The target is a DUF2513 domain-containing protein: MKLQHDCVRDLLLTIEEELPLGKYFSTGSIHEKMQQYSKEDIFYTALKLLEAGYIDATEIKSIGLNDLKIKSLTYFGHLFLDNIRDDRIWVETKSAASKLSGVSLTVLAELASSYVKRKLGLV

The starting nanobody, numbered sequentially along its chain: EVQLVESGGGLVQPGRSLTLSCAASGFTSGILAGGWYRQAPGKQRELVAAILQIGTEYADSVKGRFTISRDNAKNSIYLQMNSLRPEDTALYYCAAVTKGSPGLYWGQGTQVTVSS

Folding the sequences together gives this model.
């Protein structure tokens, strides 16, 4: 499956805005809030965010069912979201990413931080 | 409305130290990144030091002498200037990128003069 970049940002924003401390979201709960994405895209996005260390979640497995119990953003998840929260930075990040094949979350984060560096005159 | 106010400039002798402060107000989200810049008479404004979410960057001319730092609780950025030289004489400006608003916001500047 391809990583849907808008789903990445929307999922992080939804966790920040709507997930109370000490509670969980399932992928089904998130899908109810983000119906423009399939459950499969939401699950895949959350799994990649977990692997990257941007969210805290527990994988739930039963026979025939895979899900995530999403608990919170991590420290690095908050840092990443702060860079991409802004619509202008996000549009520029996606524009730069569209010129590459198969952009990972690590590359996406580097592209977003590069925009901030350019604003300060660093490159 | 975001406002940045620099302070701490003045007249100092070569070899002495000075601390510049930049206080940001008028926003609720905090500072994403910031920097100190300077402009000497007849010269273009140049970056002196920058502070990011992780890491700092310095102009070669100030490495080892100047230190940028931040206090997120006070929405403030600081420049510690040690071993000051006459060529450090300039108008010093603070600039910042805030969270949730991508514009680069500038202060009015504070004068630093290094002379005998």
């Amino acid at each position: 499956m391809k990583l849907q970049h808008d789903c990445v940002r929307d999922l992080l924003l939804t966790i920040e805005e709507e997930l109370p401390l000490g509670k969980y979201f399932s992928t089904g709960s998130i899908h109810e809030k983000m119906q423009q994405y399939s459950k499969e895209d939401i699950f895949y996005t959350a799994l990649k965010l977990l692997e990257a260390g941007y969210i805290d979640a527990t994988e739930i497995k039963s026979i025939g069912l895979n899900d995530l119990k999403i608990k919170s953003l991590t420290y690095f998840g908050h840092l990443f979201l702060d860079n991409i929260r802004d619509d202008r930075i996000w549009v520029e990040t996606k524009s730069a990413a569209s010129k590459l094949s198969g952009v990972s979350l690590t590359v996406l984060a580097e592209l977003a931080s590069s925009y901030v560096k350019r604003k300060l005159g660093l490159v | 409305e975001v406002q940045l106010v620099e302070s701490g400039g003045g007249l100092v002798q070569p070899g002495r130290s000075l601390t510049l402060s930049c206080a940001a107000s008028g926003f609720t989200s905090g500072i994403l990144a910031g920097g100190w810049y300077r402009q000497a008479p007849g010269k273009q404004r140049e970056l002196v030091a920058a502070i990011l979410q992780i890491g700092t960057e310095y102009a070669d001319s100030v490495k080892g002498r100047f230190t940028i730092s931040r206090d997120n609780a006070k929405n403030s950025i600081y420049l510690q200037m040690n071993s000051l030289r006459p060529e450090d004489t300039a108008l010093y400006y603070c600039a910042a990128v805030t969270k949730g608003s991508p514009g680069l916001y500038w202060g009015q500047g504070t004068q630093v003069t290094v002379s005998s």

All structures and binding effects described here are computed predictions, not laboratory measurements.

## Mutant 1: positions 53 and 99

The binder changes Q to P at position 53 and K to R at position 99, and predicted affinity falls sharply. In the starting design, Q53 in CDR2 rests on target L79 and hydrogen bonds to target N83, while K99 in CDR3 forms a salt bridge with target D82. The mutant cannot be placed reliably. Arginine keeps the charge, so proline, which lacks the amide and restricts the backbone, is the likelier cause. The starting design remains the parent sequence.

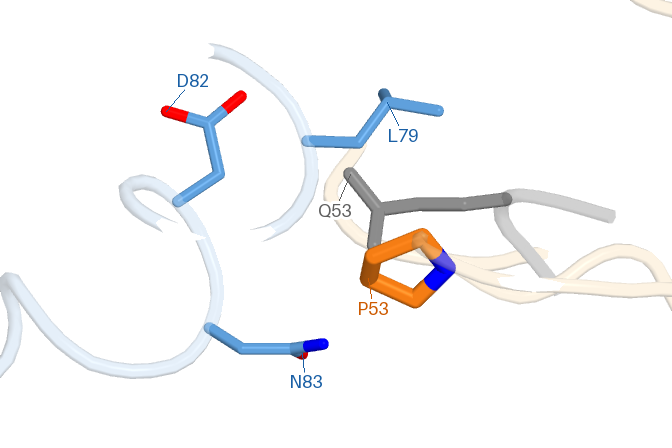
Q to P at position 53, with the old side chain gray, the new one orange, and target L79, D82 and N83 blue. Here and below, any dashes link polar atoms that lie close in one sampled model; the text goes by what most predictions agree on, which may be fewer bonds.

## Mutant 2: positions 32 and 52

With L to Y at position 32 and L to I at position 52, the mutant scores far below the parent sequence. Binder L32 lies against target D82 and V116, and binder L52 against target K117 and L122. The new contacts are uncertain, but a bulky ring or a branch nearer the backbone could upset this packing.

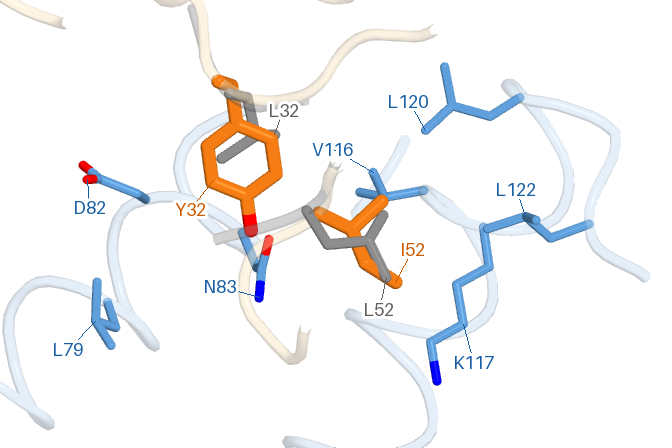
L to Y at position 32 and L to I at position 52, overlaid on the parent pose with target L79, D82, N83, V116, K117, L120 and L122.

## Mutant 3: positions 53 and 100

Combining Q to I at position 53 with G to K at position 100 is predicted to be very harmful, and no dependable pose emerges. Isoleucine cannot reproduce the hydrogen bond to target N83, and lysine adds a long chain where binder G100 only grazes target D86. Either could be responsible.

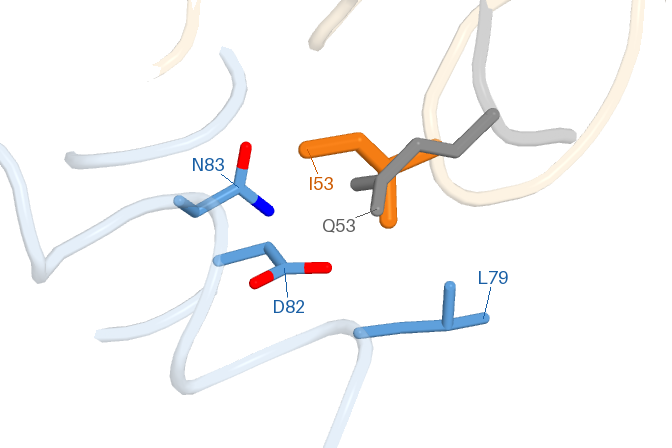
Q to I at position 53, near target L79, D82 and N83.

## Mutant 4: positions 52 and 101

This mutant carries L to Q at position 52 and S to D at position 101. Predicted affinity falls, and the binding mode is unclear. Glutamine may be too polar to replace leucine against target K117 and L122. Binder S101 brushes target D86, so aspartate there might also be repelled.

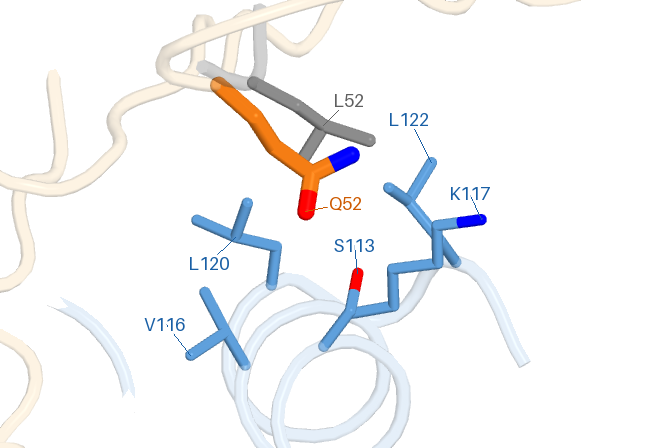
L to Q at position 52, near target V116, K117, L120 and L122.

## Mutant 5: position 52

On its own, L to W at position 52 scores below the parent sequence. There is no trustworthy pose to inspect, but the indole ring is probably too large for the space leucine occupies beside target K117 and L122.

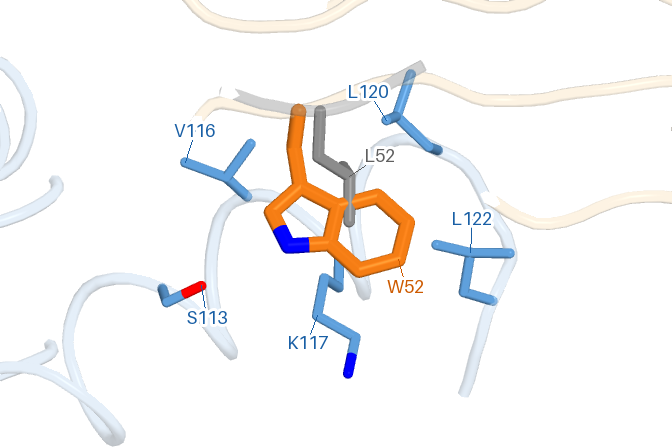
L to W at position 52, beside target V116, K117, L120 and L122.

## Mutant 6: positions 34 and 57

After G to N at position 34 and E to P at position 57, predicted affinity falls steeply. In the parent sequence, G34 skims target L120 and E57 leans on target L122. The mutant's placement is unresolved; asparagine may crowd the interface, or proline may distort the end of CDR2.

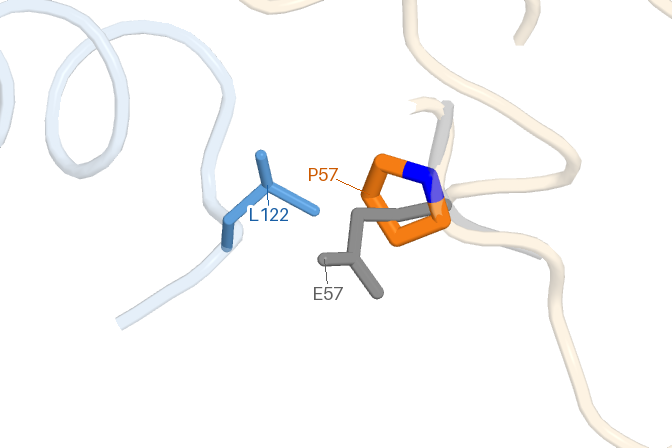
E to P at position 57, overlaid on the parent pose beside target L122.

## Mutant 7: positions 35 and 102

G to W at position 35 and P to R at position 102 together score far below the parent sequence. Binder G35 lightly meets target L120, and binder P102 sits against target D86 and R88. Without a reliable pose, the causes are conjecture: tryptophan may not fit a glycine site, and target R88 may repel the new arginine.

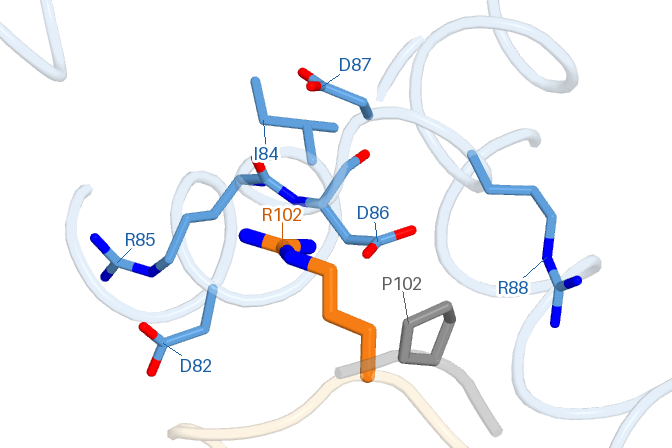
P to R at position 102, overlaid on the parent pose near target R85, D86, D87 and R88.

## Mutant 8: position 104

The mutation L to W at position 104 is predicted to be harmful. Leucine makes only glancing contact with target K119 and L120, and the tryptophan mutant has no well-defined pose. So faint a contact does little to explain the loss.

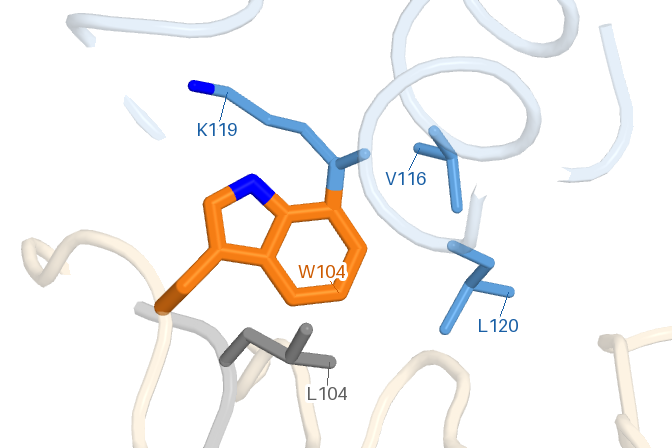
L to W at position 104, near target V116, K119 and L120.

## Mutant 9: position 102

With P to A at position 102, predicted affinity rises. Proline rests on target D86 and R88, whereas alanine hydrogen bonds to D86 through its backbone and packs against target R88 and I89. Binder L104 also settles onto target K119. Unlike proline, alanine has a backbone NH to donate, which plausibly explains the gain. This mutant becomes the parent sequence.

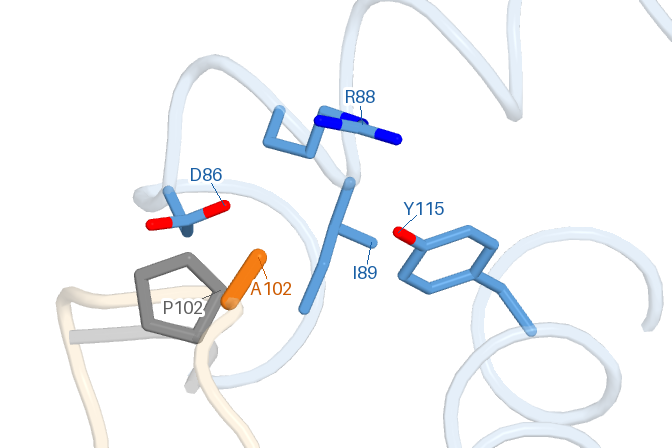
P to A at position 102, among target D86, R88, I89 and Y115.

## Mutant 10: positions 50 and 100

Pairing A to R at position 50 with G to H at position 100 is predicted to be strongly harmful. Binder A50 tucks against target L122, while binder G100 just reaches target R85 and D86. Both replacements are much larger, so crowding is plausible, though the mutant cannot be positioned with confidence.

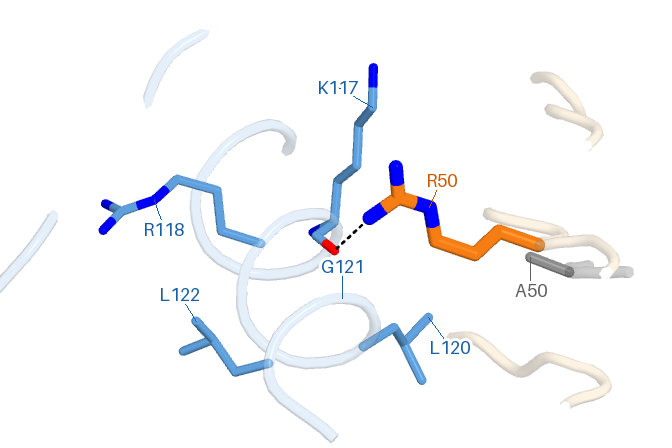
A to R at position 50, near target K117, L120, G121 and L122.

## Mutant 11: positions 54 and 103

The mutations are I to L at position 54 and G to D at position 103, and together they score above the parent sequence. Position 54 contacts target L79 either way. G103 has no lasting contact, but D103 forms a salt bridge with target R88, while binder L104 loses its packing on target K119. The new charge pair is the most visible explanation, although neither mutation is tested alone. Both are carried forward.

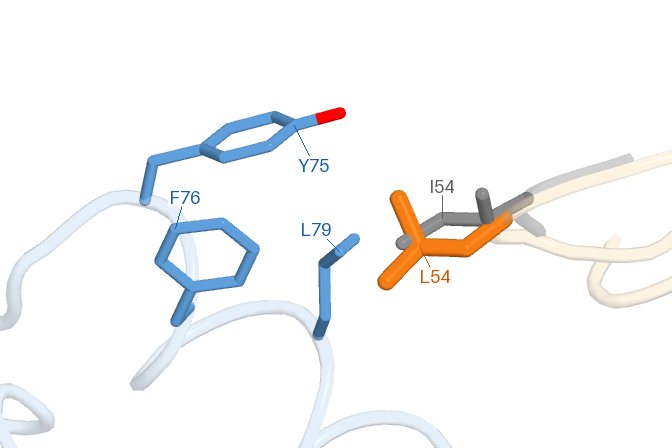
I to L at position 54, beside target Y75, F76 and L79.

## Mutant 12: position 97

Changing V to M at position 97 is predicted to be helpful. Valine hardly reaches target K119 and L120, while methionine packs against target V116 and K119. Its longer, flexible chain probably fills a gap beside V116 and the hydrocarbon stem of the lysine. M97 joins the parent sequence.

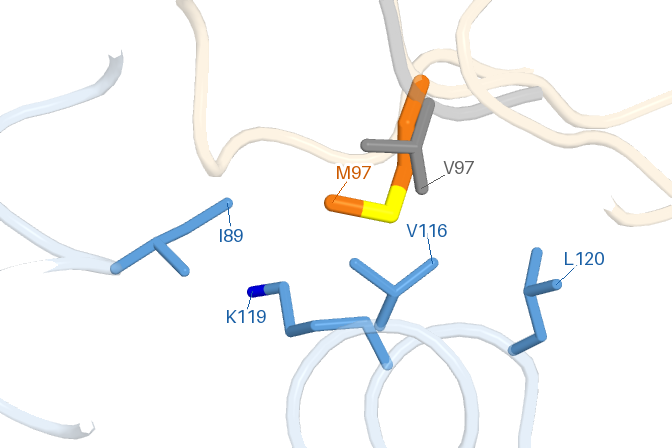
V to M at position 97, among target I89, V116, K119 and L120.

## Mutant 13: positions 53 and 102

With Q to R at position 53 and A to S at position 102, predicted affinity falls a long way. Arginine touches target L79 as glutamine does. Serine keeps alanine's backbone hydrogen bonds to target D86 and K119 and its packing on target R88, I89 and Y115. Binder L52 even gains contact with target L120, so the contacts do not explain the drop.

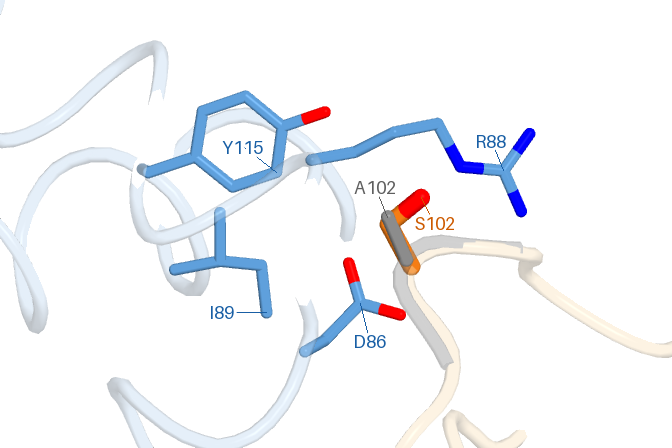
A to S at position 102, among target D86, R88, I89 and Y115.

## Mutant 14: positions 50 and 101

A to D at position 50, together with S to G at position 101, scores below the parent sequence. D50 trades alanine's contact with target L122 for a salt bridge to target K117 and packing on target L120; position 101 stays peripheral. Binder E57 also pairs with K117, and binder Y37 and W106 reach target V123. However, binder L47 and E57 release L122, and binder A102 loses its bond to target D86. The new contacts seem not to repay these losses.

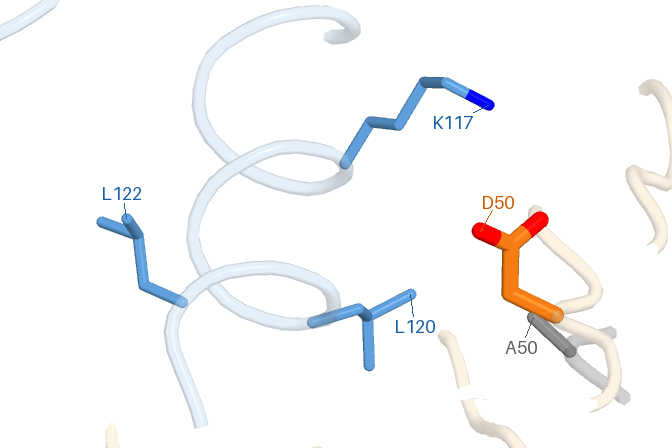
A to D at position 50, near target K117, L120 and L122.

## Mutant 15: position 97

The mutation M to D at position 97 is predicted to be very harmful. Aspartate forms a salt bridge with target K119 but gives up methionine's packing on that residue and target V116. Burying a charge is costly, and this site appears to favor nonpolar reach despite the nearby lysine.

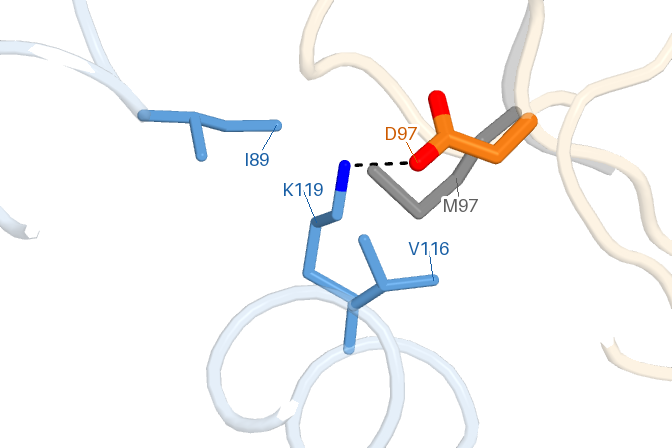
M to D at position 97, near target I89, V116 and K119.

## Mutant 16: positions 52 and 98

Following L to V at position 52 and T to V at position 98, predicted affinity rises. V52 keeps leucine's contact with target K117 but not with target L122, and neither residue at position 98 steadily touches the target. The contacts offer no clear reason for the gain, and neither mutation can be credited alone. Both enter the parent sequence.

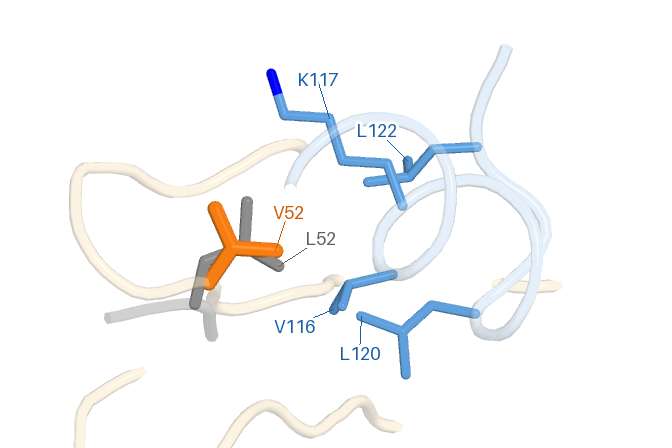
L to V at position 52, beside target V116, K117, L120 and L122.

## Mutant 17: positions 52 and 98

A mutant with V to L at position 52 and V to E at position 98 scores below the parent sequence. Position 52 still meets target K117, and position 98 still has no steady partner. Elsewhere, binder Q53 loses hydrogen bonds to target N83 and the backbone of target L79, and binder M97 slips off target V116. Either mutation may act indirectly by shifting the loops.

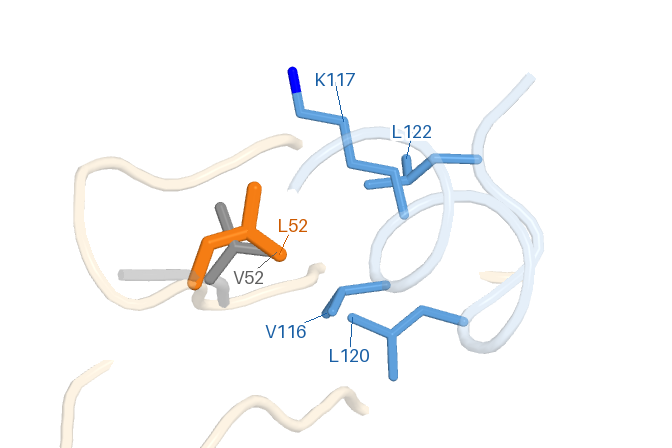
V to L at position 52, beside target V116, K117, L120 and L122.

## Mutant 18: position 53

With Q to M at position 53 alone, predicted affinity falls. Methionine still lies against target L79 but makes neither of glutamine's hydrogen bonds, to the L79 backbone and target N83. Binder A102 also loses its bond to target D86. Since the two side chains are similar in size, the amide is probably what matters.

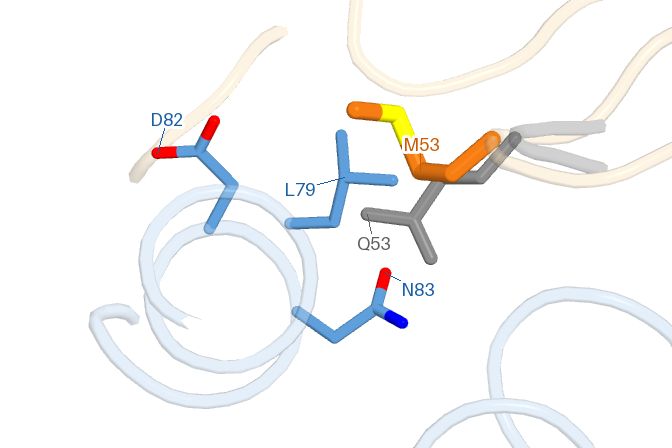
Q to M at position 53, near target L79, D82 and N83.

## The resulting design

Mutant 16 is the best overall, with a confidently modelled interface and predicted affinity far above the start. It carries V52, L54, M97, V98, A102 and D103.

Its sequence: EVQLVESGGGLVQPGRSLTLSCAASGFTSGILAGGWYRQAPGKQRELVAAIVQLGTEYADSVKGRFTISRDNAKNSIYLQMNSLRPEDTALYYCAAMVKGSADLYWGQGTQVTVSS

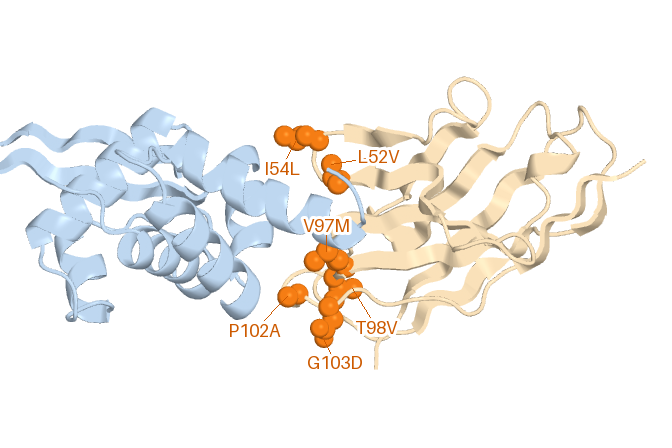
The final complex, with the target pale blue, the binder pale orange, and side chains that differ from the start as orange spheres.

## What the target wants from a binder

In CDR3, the predictions favor a long nonpolar side chain at position 97 against target V116 and K119, and alanine at 102, which packs on target R88 and I89 and bonds through its backbone to target D86 and K119. Complementary charges sit alongside: binder K99 pairs with target D82, and binder D103 with target R88.

In CDR2, they favor glutamine at 53 for its hydrogen bonds to target L79 and N83; every mutant replacing it scores lower. Modest aliphatic residues flank it, with V52 on target K117 and L54 on target F76 and L79. A small A50, with binder L47 and E57, accommodates target L122. Binder L32 packs against target D82, N83 and V116, and binder Y37 bonds to the backbone of target L120.

The predictions argue against tryptophan at 52 or 104 and aspartate at 97. Paired mutations suggest, less firmly, avoiding charge at 50, proline at 53 or 57, and larger residues in place of the glycines at 34, 35 and 100. A new salt bridge appears useful when added to the main nonpolar contacts, but not when it displaces them.